The target was arginase from Enterococcus.

Target sequence: MSENYILDFNGDYEDYPNFTHFNCSQVLGSRLICSDEAQEKLNQLIAHHGISGVHFLDSGDYHYITKLMCDQIHEPFDLVLFDHHTDMKDAVFGEMLTCGDWVRNCIEENSRLHQVIVAGPSQKAFQQVDFHSQKLKAITEEDFMSHKAMAKLAYYQSDLPMYLSVDKDILTKKDAVTNWNQGQLDLSTLQQSLRQVLSHQRLIGADICGMPEECPSLAEQLKAEQINHQSDEKIVQTIQPYLKVS

Starting nanobody (VHH), numbered sequentially along the chain: EVQLVESGGGVVQPGGSLRLSCAASGFTLSSYSMYWYRQAAGIERELIAYINDVGTTAYVDSVKGRFTISRDNSENTMYLQMNSLRAEDTGLYYCAREGNRQDDDYSPFDRPGHWGQGTLVTVSS

All structures and effects described here were computed, and none was measured experimentally.

## Design 1: p.Arg101Pro

The swap p.Arg101Pro in the binder's CDR3 strengthened the modelled interaction and gave the new working design. Arginine had formed salt bridges with target Asp61 and Glu213, but also sat near the positive charge of target Arg31. Proline gave up both bridges while keeping the packing against target Asn179 and Trp180 and the backbone hydrogen bond with Asn181. Binder Val60 also lost contact with target Phe93. Relief of charge repulsion, perhaps with a stiffer loop, may have outweighed these losses.

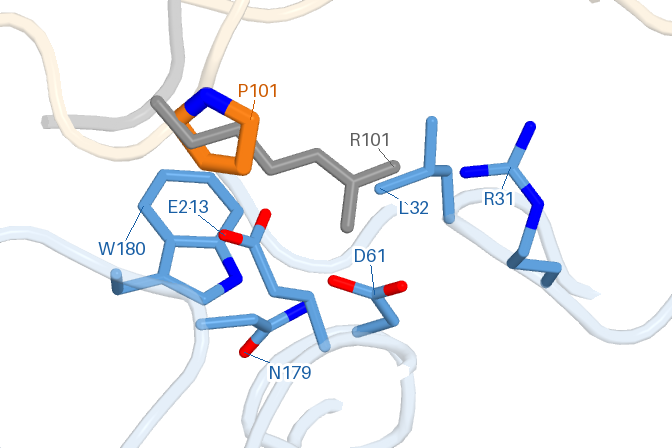
Close-up of p.Arg101Pro, with the old side chain gray, the new one orange, and target residues including Arg31, Asp61, Trp180 and Glu213 blue. Throughout, dashed lines are the polar contacts of just the one model drawn; the discussion ignores those that don't recur across predictions.

## Design 2: p.Asn52Asp

With p.Asn52Asp in CDR2, the modelled interaction became much stronger, and the swap was kept. Both side chains only grazed target Gly29. Elsewhere, binder Ala58 picked up packing against target Met96, a contact also present in the starting design. These contacts did not explain so large a gain.

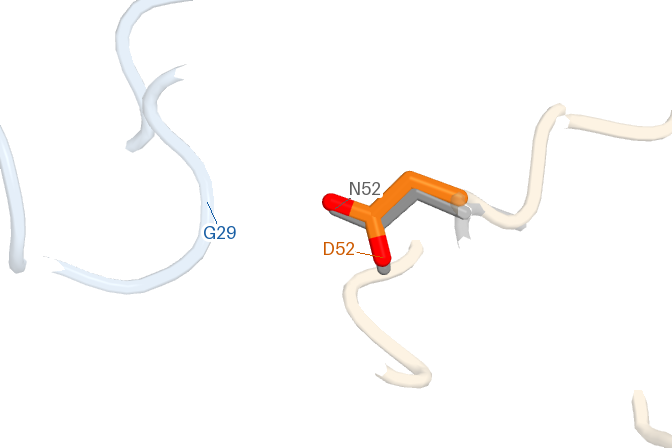
The swap p.Asn52Asp beside target Gly29.

## Design 3: p.Thr56His

The CDR2 swap p.Thr56His was predicted to be harmful and was dropped. Threonine had rested against target Gly29 and hydrogen-bonded to its backbone. Histidine touched Gly29 and target Ser35 but lacked that bond, suggesting that a small, well-placed hydroxyl suited this loop better than a larger ring.

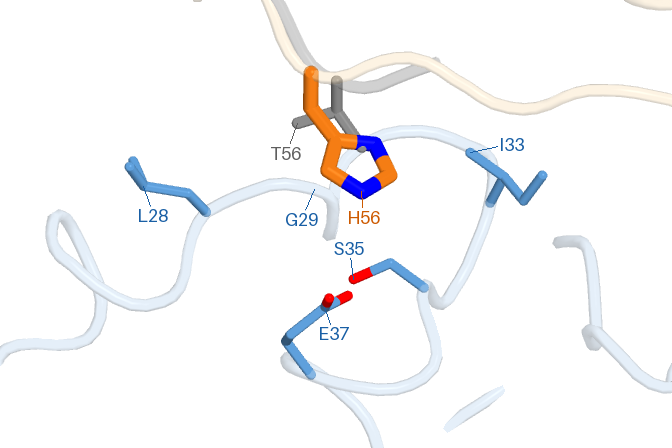
The swap p.Thr56His with target Leu28, Gly29, Ile33, Ser35 and Glu37.

## Design 4: p.Ser33Gln and p.Pro101Glu

Combining p.Ser33Gln in CDR1 with p.Pro101Glu in CDR3 greatly weakened the modelled interaction, so neither was kept. Binder Ser33 had hydrogen-bonded to target Arg31, and Pro101 had lain against target Asn179 to Asn181. The variant could not be placed reliably on the target, leaving its contacts unknown, and the effects of the two swaps could not be separated.

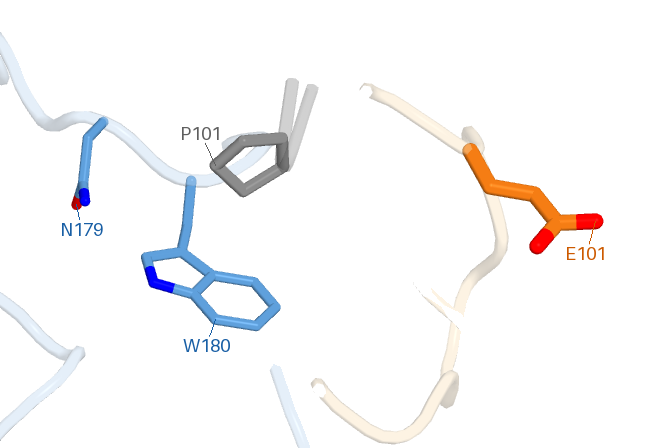
The swap p.Pro101Glu, superimposed on the working design's pose, with target Asn179 and Trp180.

## Design 5: p.Gln102Phe and p.Pro108Met

The CDR3 pair p.Gln102Phe and p.Pro108Met was predicted to be very harmful and was discarded. Binder Gln102 had hydrogen-bonded to the backbone of target Thr178 and Asn179, while Pro108 had leaned on target Trp180. No dependable binding arrangement emerged for the variant. Losing the glutamine amide or the proline's rigidity could each have contributed.

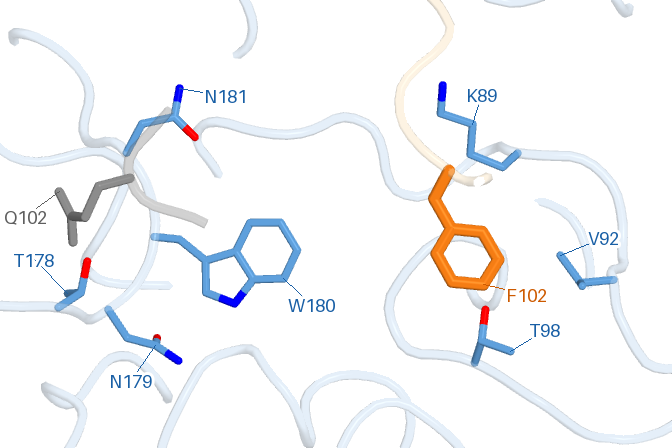
The swap p.Gln102Phe, overlaid on the working design's pose, with target residues including Thr178, Asn179, Trp180 and Asn181.

## Design 6: p.Leu29Phe and p.Asp104Pro

Together, p.Leu29Phe in CDR1 and p.Asp104Pro in CDR3 were predicted to be helpful, and both entered the working design. Binder position 29 made no persistent target contact before or after, and position 104 only brushed target Asn181 in either form. Binder Pro101, however, gained another backbone hydrogen bond to Asn181. The added proline may have settled CDR3 into a favorable shape, although neither swap was tested alone.

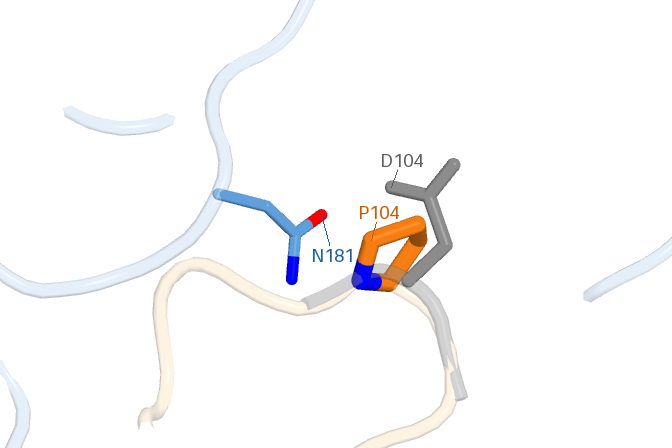
The swap p.Asp104Pro near target Asn181.

## Design 7: p.Val54Tyr

The swap p.Val54Tyr in CDR2 left the modelled interaction about the same and was not adopted. Valine had scarcely reached target Leu28, whereas the larger tyrosine packed against it. This extra contact apparently offered little net benefit.

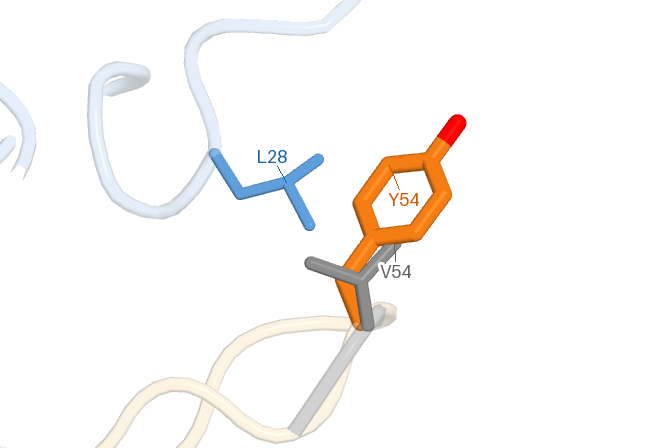
The swap p.Val54Tyr next to target Leu28.

## Design 8: p.Pro101Glu and p.Gln102Thr

After the adjacent CDR3 swaps p.Pro101Glu and p.Gln102Thr, the modelled interaction was much weaker, and the working design stood. Each new residue made a backbone hydrogen bond to target Asn181, but their packing against target Asn179 and Trp180 disappeared, as did the bonds to the Thr178 and Asn179 backbone.

Contacts shifted elsewhere too. Binder Asp105 reached target Lys89 and Ala125, and binder Pro108 met target Leu32, while binder Thr56 and Phe109 lost their bond to target Gly29 and contact with Val92, respectively. The new contacts evidently did not compensate. Glutamate may also have been ill suited to a site near target Asp61 and Glu213, though its effect was not isolated.

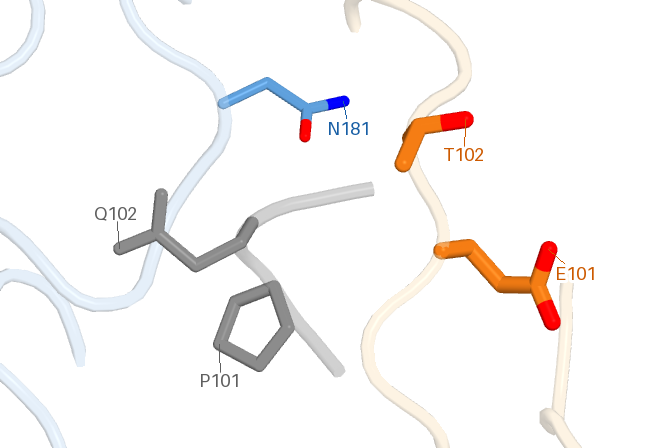
The swaps p.Pro101Glu and p.Gln102Thr with target Asn181, the earlier binder overlaid on the new pose.

## Design 9: p.Ala58Ile

Introducing p.Ala58Ile into CDR2 weakened the modelled interaction, so alanine stayed. Isoleucine preserved alanine's contacts with target Phe93 and Met96 and added one with target Ile33, but the salt bridge between binder Asp110 and target Lys89 was lost. The branched side chain may have been bulky enough to shift the binder on this hydrophobic patch.

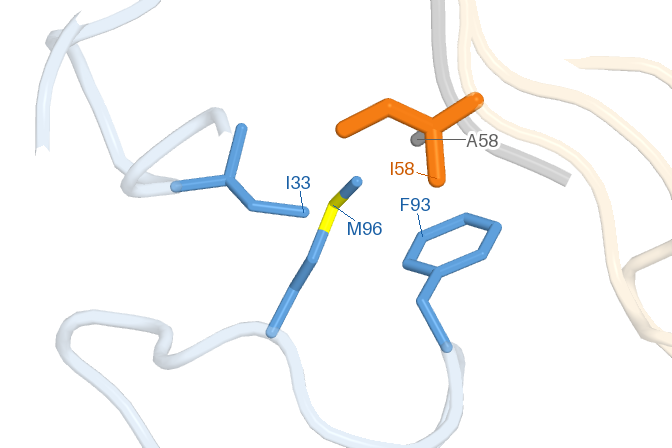
The swap p.Ala58Ile among target Ile33, Phe93 and Met96.

## Design 10: p.Tyr59Asp

The CDR2 swap p.Tyr59Asp was predicted to be harmless, but brought no gain and was not kept. Tyrosine and aspartate each made only marginal contact with target Phe93, which probably explained why such a change in size and charge mattered so little.

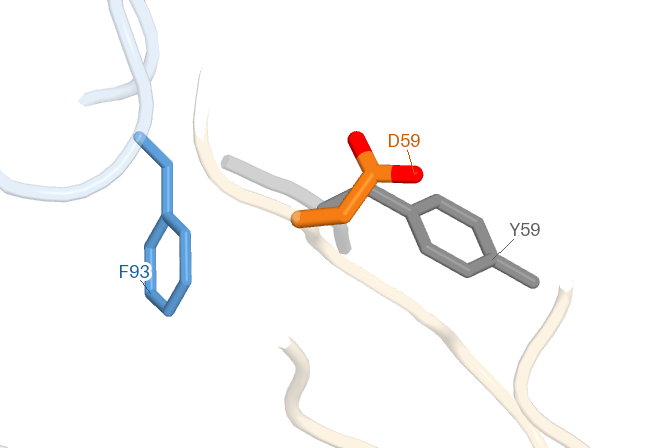
The swap p.Tyr59Asp beside target Phe93.

## Design 11: p.Glu98Phe and p.Asp110Glu

Pairing p.Glu98Phe with p.Asp110Glu in CDR3 made the modelled interaction far weaker, and both were dropped. Binder Glu98 and Asp110 had formed salt bridges with target Arg31 and Lys89, respectively. Phe98 instead lay against target Leu32 and Trp180, and Glu110 touched Lys89 without forming a bridge, despite retaining the charge. Binder Pro101 also lost one backbone bond to target Asn181. Nonpolar contact seemed a poor substitute for the two charge pairs, though each swap's share was unresolved.

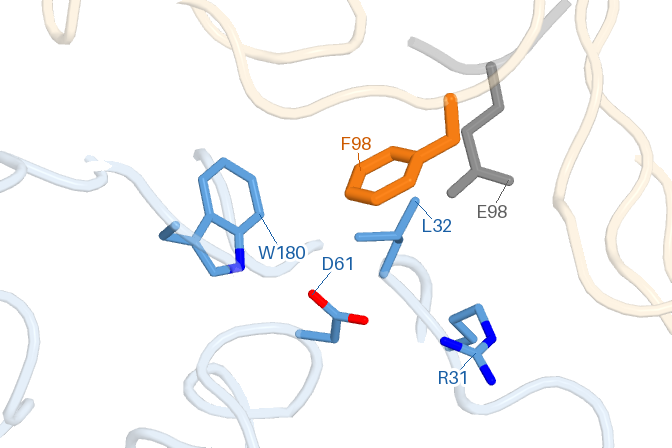
The swap p.Glu98Phe with target Arg31, Leu32, Asp61 and Trp180.

## Design 12: p.Gln102Phe

On its own, p.Gln102Phe in CDR3 was predicted to be very harmful, and glutamine was retained. As in design 5, the variant had no reliable placement, so this swap sufficed for a large loss without p.Pro108Met. A phenyl ring cannot reproduce glutamine's hydrogen bonds to the backbone of target Thr178 and Asn179, a likely reason for the result.

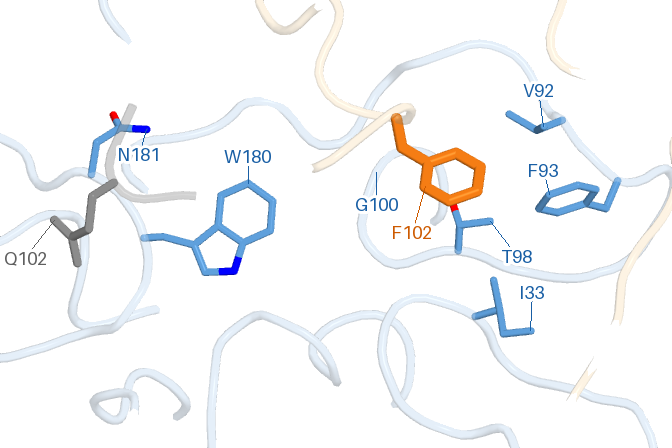
The swap p.Gln102Phe, superimposed on the working design's pose, with target residues including Val92, Phe93, Trp180 and Asn181.

## Design 13: p.Tyr59Thr

With p.Tyr59Thr in CDR2, the modelled interaction was essentially unchanged, and the working design kept tyrosine. Threonine, like tyrosine and aspartate, merely skimmed target Phe93, consistent with this side chain contributing little to the interface.

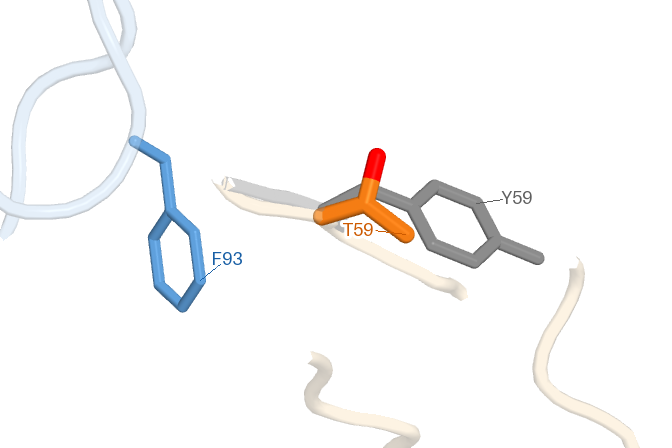
The swap p.Tyr59Thr beside target Phe93.

## Design 14: p.Phe109Gln

The CDR3 swap p.Phe109Gln sharply weakened the modelled interaction and was rejected. Phenylalanine had nestled among target Ile33, Val92, Phe93 and Thr98. Glutamine kept only the Val92 packing and formed hydrogen bonds to target Thr98, Asp101 and the Asp90 backbone. Binder Ser107 met target Lys89, and binder Pro108 moved from target Trp180 to Cys99, while binder Thr56 and Pro101 each lost a hydrogen bond. The new polar contacts apparently could not replace an aromatic ring in this largely hydrophobic site.

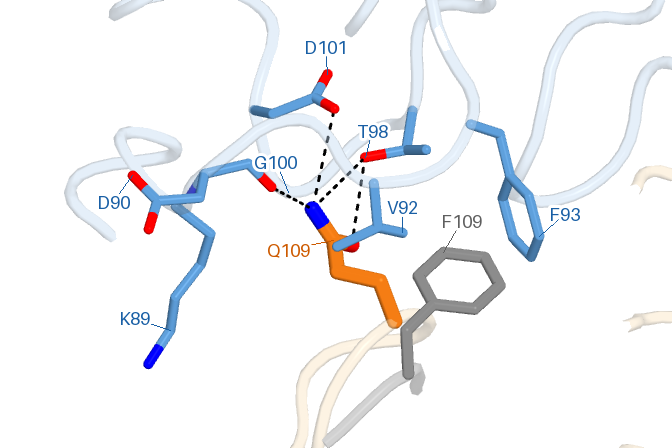
The swap p.Phe109Gln with target residues including Asp90, Val92, Phe93, Thr98 and Asp101.

## Final design and interface preferences

Design 6 was the best overall, carrying p.Leu29Phe, p.Asn52Asp, p.Arg101Pro and p.Asp104Pro. Its modelled interaction was much stronger than that of the starting nanobody, and its interface was predicted with confidence.

Final sequence: EVQLVESGGGVVQPGGSLRLSCAASGFTFSSYSMYWYRQAAGIERELIAYIDDVGTTAYVDSVKGRFTISRDNSENTMYLQMNSLRAEDTGLYYCAREGNPQDPDYSPFDRPGHWGQGTLVTVSS

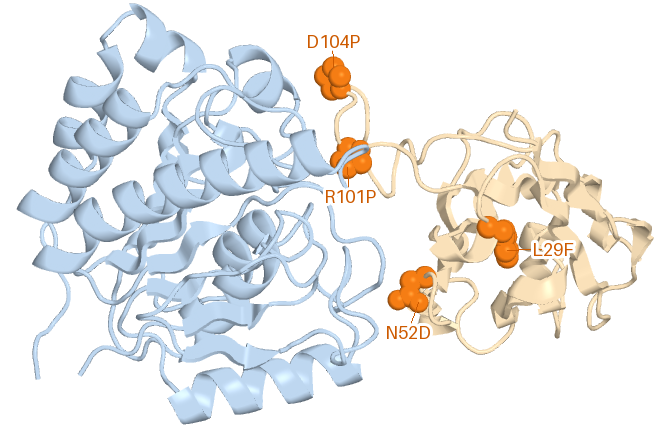
The final complex, with the target pale blue, the binder pale orange and side chains that differ from the start as orange spheres.

The predictions favored a binder that met the target's loops with three kinds of chemistry. On the hydrophobic patch around target Ile33, Val92, Phe93 and Met96, they favored an aromatic Phe109 and a small Ala58, accompanied by binder Leu47 and Tyr50. Along target Thr178 to Asn181, they favored a neutral, rigid Pro101 and the hydrogen-bonding amide of Gln102, with binder Tyr106 and Pro108 against target Trp180. Opposite target Arg31 and Lys89, they favored the acidic pair Glu98 and Asp110. Small hydroxyl side chains at binder positions 33 and 56 added bonds to target Arg31 and Gly29. Binder Asp52, and Phe29 with Pro104, were also preferred despite making little direct contact.

Binder positions 54 and 59 tolerated the swaps tried without benefit. The predictions argued against charge at binder position 101, extra bulk at 56 or 58, phenylalanine at 102, a polar replacement at 109, and giving up both salt bridges to Arg31 and Lys89 for additional packing.